# Editing a minibinder against a STAS domain protein

The starting design is an 80-residue minibinder with four helices, and the model cannot place it confidently on its target, a STAS domain-containing protein from Micrococcales.

Target sequence: MADANSSDSPPPAVPDHSGSVHALLESGCTRLVLSGEIDLALNSELTEAVADAEAAGLPVQVDARHVTFMDSSGIALLARLASRTPGRLTLIKPPDVVRFLLEVTRIGEMVDIVDSVVPAPAAPVPPDPA

Starting binder: MSEEERERFLKMRRKVRILQGYMEIAKEIIKSEEFEEAYNKTLEKIDDDDDDSFDKWLEGLDMFLDYLLEKIEEKEEKAR

Co-folded model of the target and the binder:
Amino acid sequence: MADANSSDSPPPAVPDHSGSVHALLESGCTRLVLSGEIDLALNSELTEAVADAEAAGLPVQVDARHVTFMDSSGIALLARLASRTPGRLTLIKPPDVVRFLLEVTRIGEMVDIVDSVVPAPAAPVPPDPA
Amino acid sequence: MSEEERERFLKMRRKVRILQGYMEIAKEIIKSEEFEEAYNKTLEKIDDDDDDSFDKWLEGLDMFLDYLLEKIEEKEEKAR
């Protein structure tokens, strides 16, 4: 009965996804760092990142400079962040594929695209009392 | 992840990669009044049945990708 044929082995463990999302809580903002391919395979991780950002209640900066591909799951993340966190969503250095999807979906009207991550100066000029 | 979800996922990936090759034409199409009307009409249908499902967002985007690919083929034939 039942021989141990080597075809019983599953193929090598290749991750279901080749991208990542990480939430970093910084002073005054939540930074989400996206890397690689942002697609439906990351749905659980994207959902957690939105929940973390929403719980923090801070403005969100999404760093997309290392994204190589994005589909509707990444766009849904951006839309949910833009509607559920304070202020306008900042999107840092999105590649062409991300910018194209923002235009197709019209989500680009809800985001500010910036060229670099530069902390805004937190030193407002105090008013002159004299 | 089910095999059906994986195949849907790969089909959408392939559509986006094709659209990357036609970025200039696609940008013209998305600015047209015809696209704007189709976009708004599709959003209304999705919201009518909506229980805030991510899957309905994906269906809408997939339909828009198909629309764009079809219109790009039409424009490319006329531009040649």

All structures and outcomes here are computed by a model, and none is measured. Each round edits the running best, initially the starting design, and is compared with it.

## Round 1: L19->A

Binder residue L19, in helix 1, has no reliable contacts. What does trimming it to alanine do?

Result: The edit is expected to hurt. The binder's placement stays uncertain, so contacts offer no explanation.

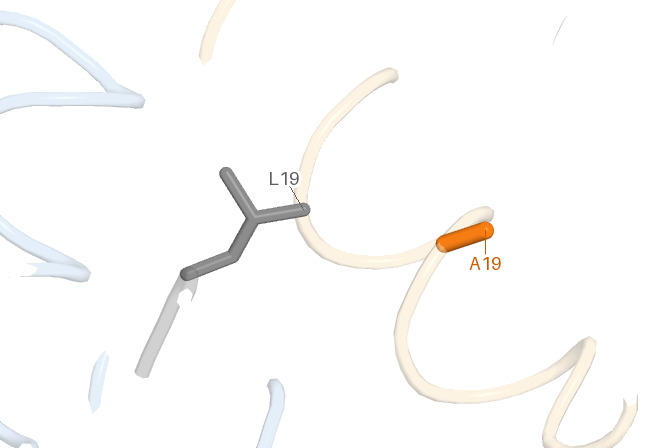
L19->A, with no target residue near enough to draw; close-ups show old side chains in gray, new ones in orange and target residues in blue. Each close-up shows one of several predicted models, with close polar atoms joined by dashes; some don't hold up in repeat predictions, and the text doesn't count them.

## Round 2: K27->R, Y39->H, L61->F

These edits swap a positive side chain in helix 2, shrink a ring in helix 3 and add one in helix 4. None of the old residues has a known partner. How does the combination fare?

Result: It scores below the starting design. No dependable pose emerges, and no single edit can be blamed.

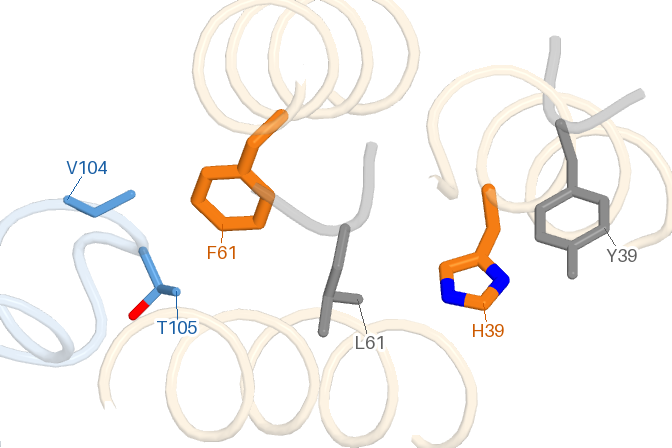
L61->F and Y39->H, with target V104 and T105.

## Round 3: F9->N, M23->F, L68->W

Helix 1 trades a ring for a polar amide, while helices 2 and 4 gain rings, all at positions without established contacts. What follows?

Result: By the model, this variant is less likely to bind. Its position on the target remains unresolved.

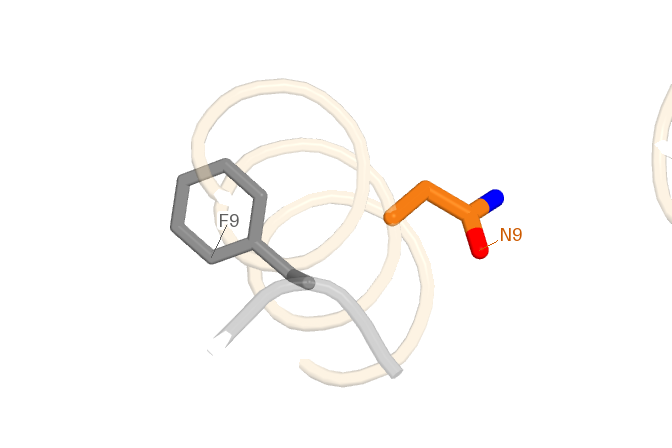
F9->N, with no target residue in range.

## Round 4: L68->T

Binder L68, in helix 4, has no assigned partner. How does a smaller, more polar threonine compare?

Result: It underperforms in silico, again without a trustworthy pose. Threonine suits helices less well than leucine, which may contribute.

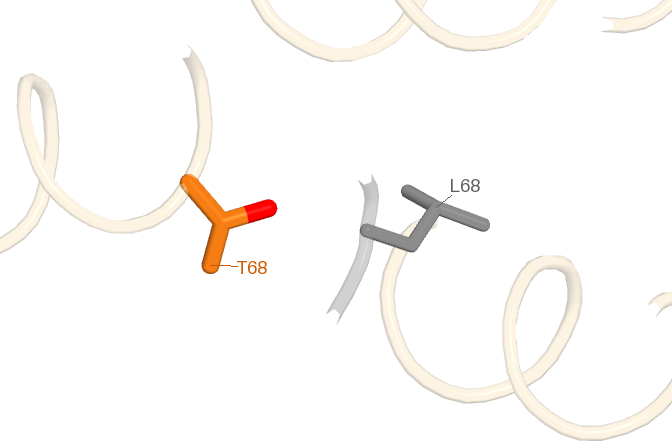
L68->T, with no target residue nearby.

## Round 5: L19->V, A26->N, L61->S

Leucines in helices 1 and 4 shrink, and an alanine in helix 2 turns polar. Their contacts are unknown. What is the joint effect?

Result: A weaker binder is expected, and it has no settled placement. All three replacements are poorer helix formers, a possible cause.

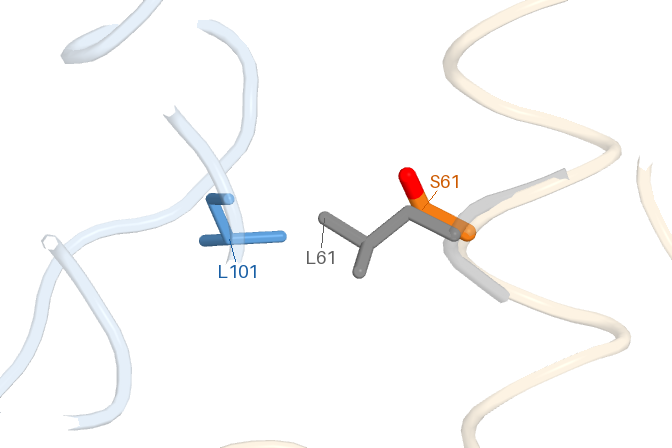
L61->S, with target L101.

## Round 6: F9->Y, F35->Y, D50->P

Phenylalanines in helices 1 and 3 gain hydroxyls, and a loop aspartate becomes a rigid proline. None has defined contacts. How does the model respond?

Result: The variant scores below the starting design. With the pose still uncertain, the cause is unclear.

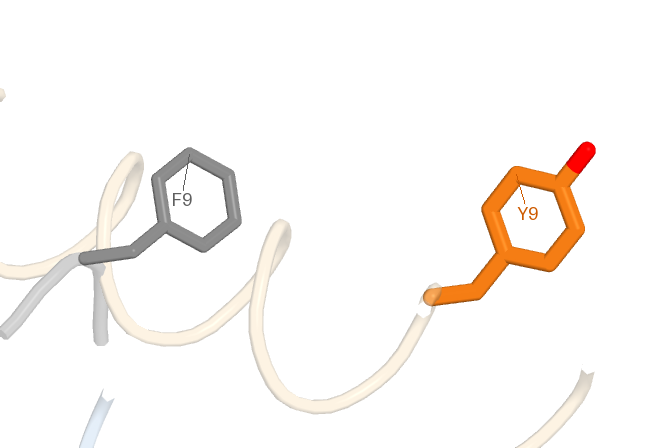
F9->Y, with no target residue close by.

## Round 7: R13->A

R13, in helix 1, has no identifiable partner yet. What happens without its long, positive side chain?

Result: The prediction hardly moves, and the edit is not kept. Since neither version docks convincingly, this says little about arginine's role in a formed interface.

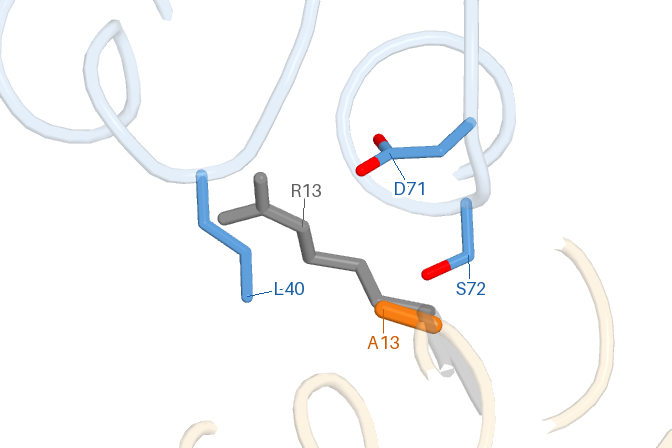
R13->A, with target L40, D71 and S72.

## Round 8: Y39->H

Binder Y39, in helix 3, still lacks known contacts. What does this edit from round 2 do alone?

Result: Histidine is expected to hurt. There is no reliable interface to show why.

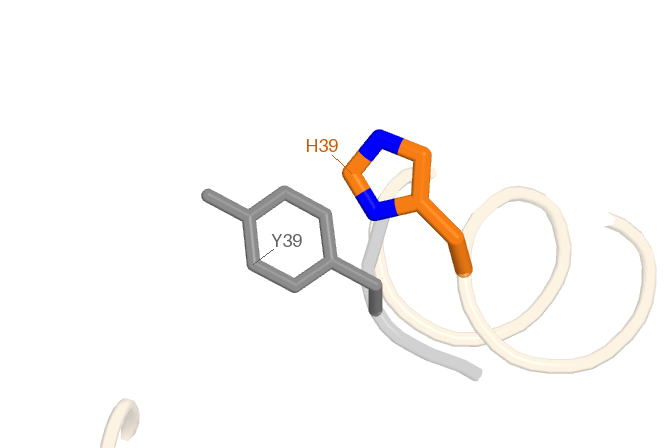
Y39->H, with no target residue near enough to show.

## Round 9: L61->F

L61, in helix 4, also has no established partner. How does this part of round 2 fare by itself?

Result: It outperforms the starting design in silico and becomes the running best. The binder now has a confident pose, with F61 against target S72, L101 and T105. The broad ring probably covers this partly nonpolar patch better than leucine. In round 2, the accompanying edits apparently masked the benefit.

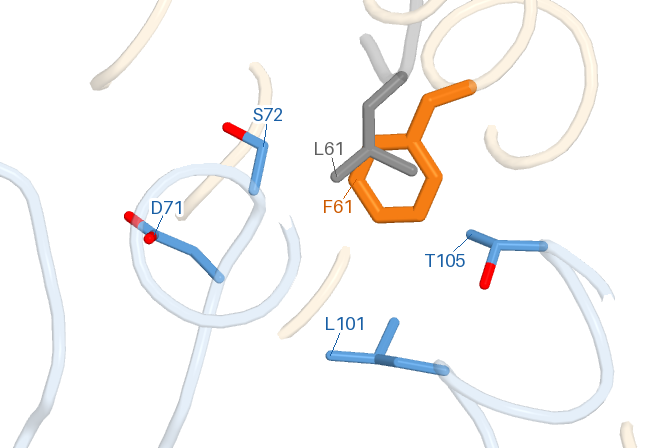
L61->F, with target D71, S72, L101 and T105.

## Round 10: F54->Y

F54, in helix 4, rests on target A76. What does adding a hydroxyl do?

Result: The two designs score about level, so F54 stays. Y54 also rests on A76, suggesting that the shared ring makes the contact and the hydroxyl adds little.

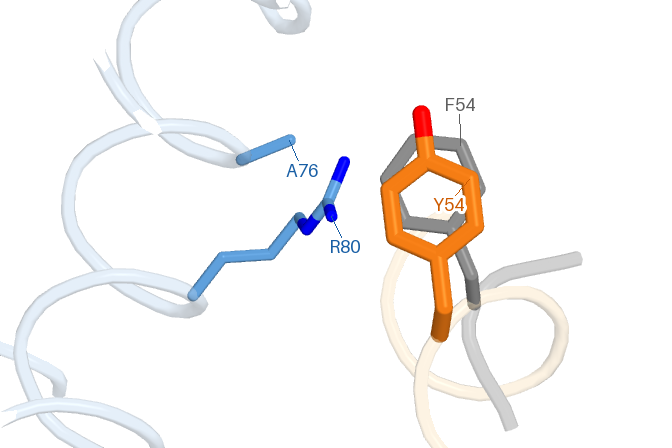
F54->Y, with target A76 and R80.

## Round 11: M12->L

M12, in helix 1, only grazes target S72. How does branched leucine compare?

Result: The variant is less likely to bind, by the model, and its placement becomes uncertain. So faint a contact hardly explains this, though methionine's flexibility may matter.

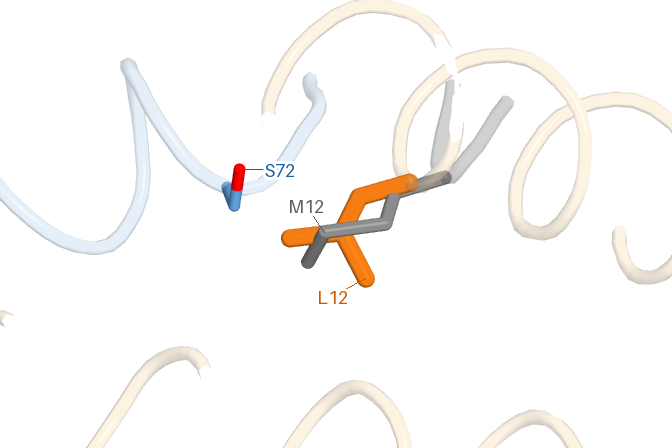
M12->L, with target S72.

## Round 12: M23->L

M23, in helix 2, lies against target V97 and F100. What comes of the same swap here?

Result: It scores far below the running best, and the model can no longer place the binder. Both side chains are hydrophobic, so shape is the likely issue: unbranched methionine may bend around F100 where leucine cannot.

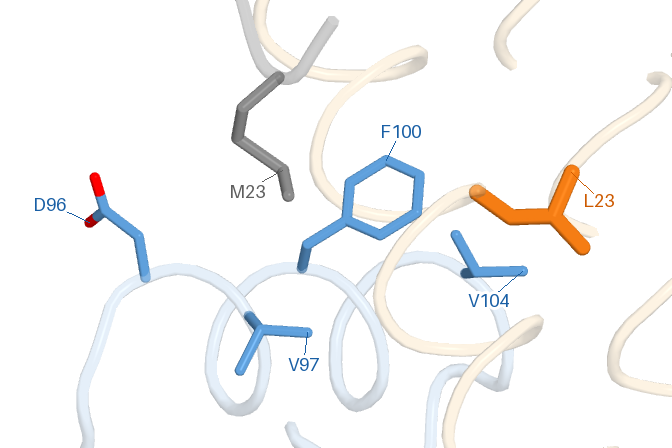
M23->L, with target D96, V97, F100 and V104.

## Round 13: R6->M, A26->R, F61->L

R6 in helix 1 brushes target L40, A26 in helix 2 touches F100, and F61 in helix 4 meets S72, L101 and T105. What happens when a charge leaves position 6, another arrives at 26, and 61 reverts?

Result: A much weaker binder is expected, with no dependable pose. Undoing round 9 is a plausible cause, but arginine beside nonpolar F100 could also contribute.

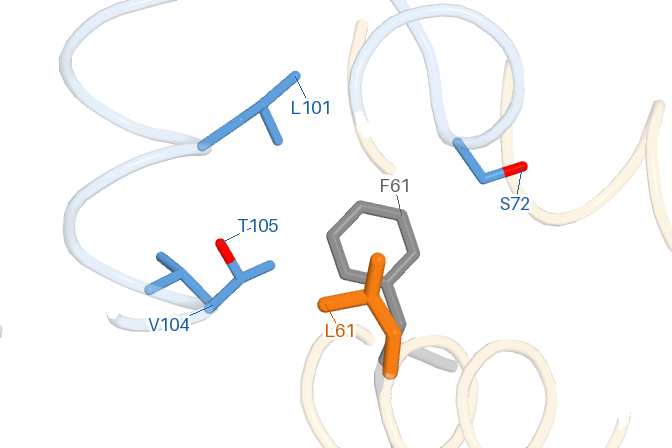
F61->L, with target S72, L101, V104 and T105.

## Round 14: F9->Y

F9, in helix 1, leans on target L40. How does tyrosine fare without its round 6 companions?

Result: The model sees little difference, and F9 stays. Y9 keeps L40 and reaches target D39 and D71, while binder V16 loses target L101. The gains and loss may offset each other.

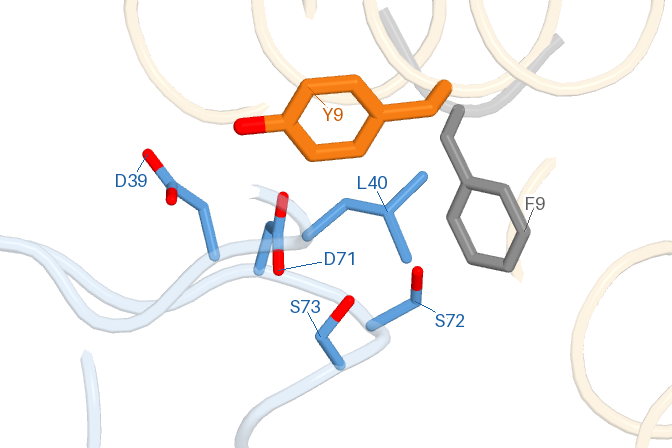
F9->Y, with target D39, L40, D71, S72 and S73.

## Round 15: Q20->M

Q20, in helix 1, hydrogen-bonds to the backbone of target T68 and touches V97. What does a nonpolar side chain of similar length do?

Result: This variant scores far above the running best and replaces it. M20 contacts both V97 and F100, and that hydrophobic fit probably outweighs the lost hydrogen bond.

The pose shifts too. Binder R8 and M12 settle on target L40, and F9 reaches D39. Binder M1 leaves L40, while R17 loses F69 and its salt bridge to E37. Some of the benefit may come from this reseating.

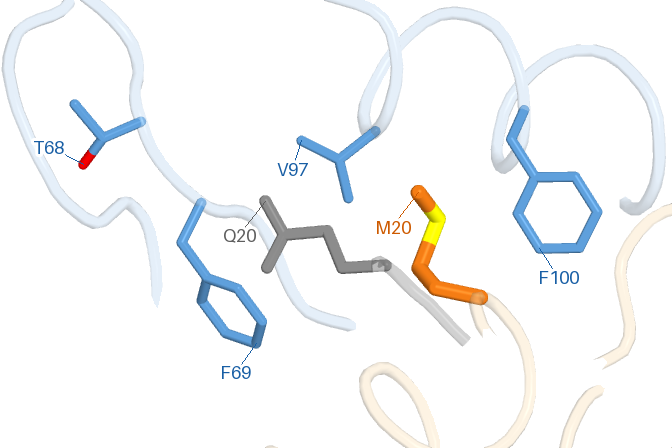
Q20->M, with target T68, F69, V97 and F100.

## Round 16: A26->E, E36->Q, F54->Y

A26 in helix 2 touches target F100, E36 in helix 3 skims R106, and F54 in helix 4 nestles among L46, V50, A76 and L77. How does the set fare?

Result: It is expected to hurt greatly, and the pose becomes unreliable. Glutamate may be unwelcome beside F100, and glutamine gives up a charge complementary to R106. Tyrosine at 54 was neutral earlier, but its surroundings are now more hydrophobic. These effects cannot be separated.

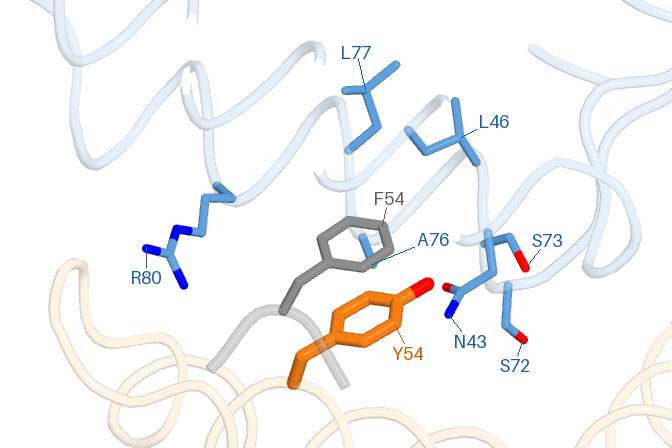
F54->Y, with nearby target residues including L46, A76, L77 and R80.

## Round 17: K27->R

K27, in helix 2, lies along target E103 and forms a salt bridge with it. What does another positive side chain do?

Result: Arginine underperforms by a wide margin in silico. It keeps the salt bridge but loses the packing, and the binder moves. R8 and M12 leave target L40, and F54 leaves L46. M1 regains L40, and R17 regains E37 and F69. The bulkier tip may push the binder back toward its seating before round 15.

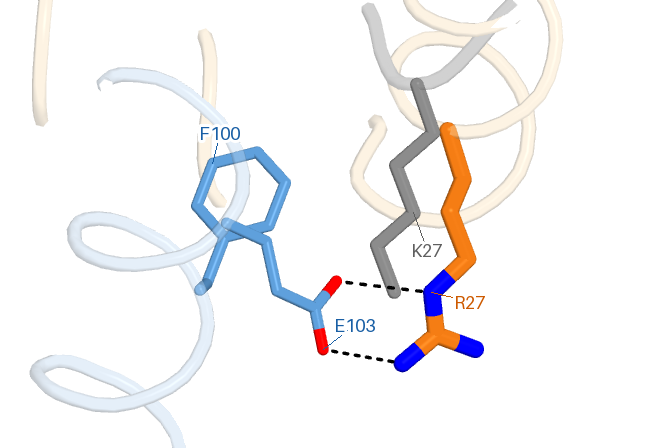
K27->R, with target F100 and E103.

## Round 18: I30->L

I30, in helix 2, contacts target E103 and V104, with a backbone hydrogen bond to R106. What does moving the side chain's branch point do?

Result: By the model, binding becomes much less likely. L30 retains E103 and V104 and adds F100, but the hydrogen bond disappears and the pose shifts. Binder M23 gains target D96 and R17 regains E37 and F69, while R8 and M12 lose L40 and F9 loses D39. As in round 17, a small change in helix 2 seems to unseat helix 1.

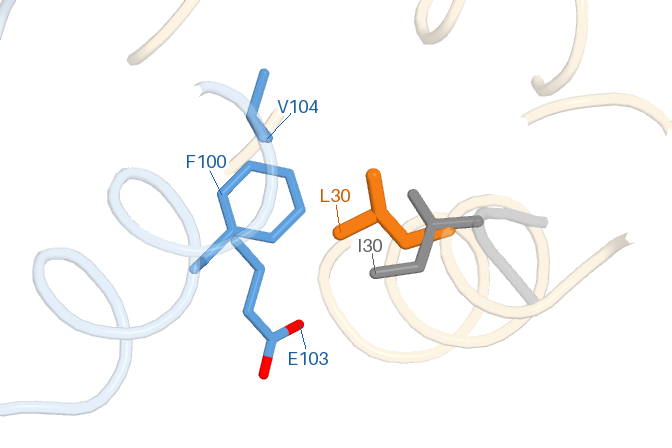
I30->L, with target F100, E103 and V104.

## Round 19: A26->M, W57->Y, F61->Y

A26 in helix 2 touches target F100. In helix 4, W57 covers A76, A79, R80 and S83, and F61 meets I75, A79, T105 and I107. What do a longer side chain and two tyrosines bring?

Result: A stronger binder is expected, and it becomes the running best. M26 spans F100 and V104, Y57 keeps its partners except S83, and Y61 keeps all of F61's. Binder R17, F35 and L65 gain target F69, R106 and I75, respectively, while K27 loses E103 altogether. Wider hydrophobic coverage may explain the gain, but no edit is tested alone.

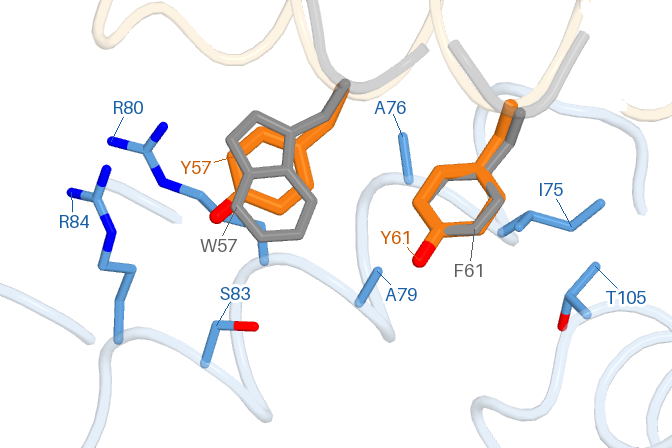
F61->Y and W57->Y, with target I75, A76, A79, R80, S83, R84 and T105.

## The resulting design

The round 19 design is the best overall, carrying Q20->M, A26->M, W57->Y and L61->Y, the last by way of phenylalanine. It scores far above the start and has a confident predicted interface.

Final binder: MSEEERERFLKMRRKVRILMGYMEIMKEIIKSEEFEEAYNKTLEKIDDDDDDSFDKYLEGYDMFLDYLLEKIEEKEEKAR

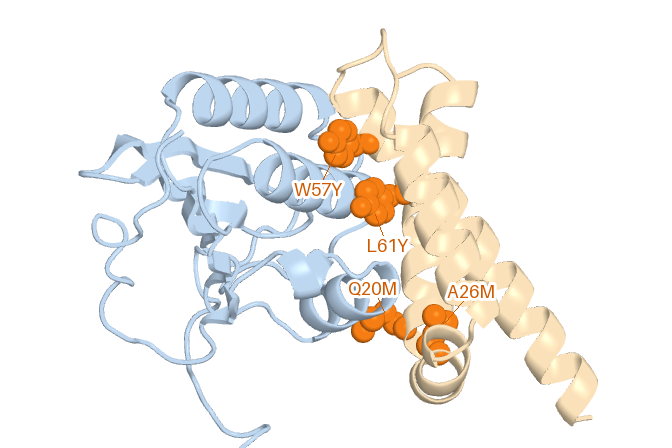
The final complex, with the target pale blue, the binder pale orange and side chains that differ from the start as orange spheres.

## What this target wants

The predictions favor flexible hydrophobic side chains on the target's V97, F100 and V104 patch. Single edits support methionine at binder positions 20 and 23 and isoleucine at 30, while M26 has support only in combination. They also favor an aromatic ring at binder 61, facing target I75, A79, T105 and I107. Binder F54 and Y57 extend that aromatic surface over target A76 and its neighbors, and F9 and M12 cover target L40.

Polar partners surround these patches in the model. Binder R13 pairs with target E37 and D39, E36 with R106, and D52 with R80 and R84, while D55 and D62 hydrogen-bond to N43 and S72. Their individual value in this pose is untested.

The predictions argue against leucine at binder 12, 23, 30 or 61 and arginine at 27. Charge at 26 is suspect, though tried only alongside other edits. A19, H39 and T68 in the binder also score lower, but only before it has a reliable pose. Overall, the model favors a close fit of shape on the nonpolar patches, where even a chemically similar replacement can be costly.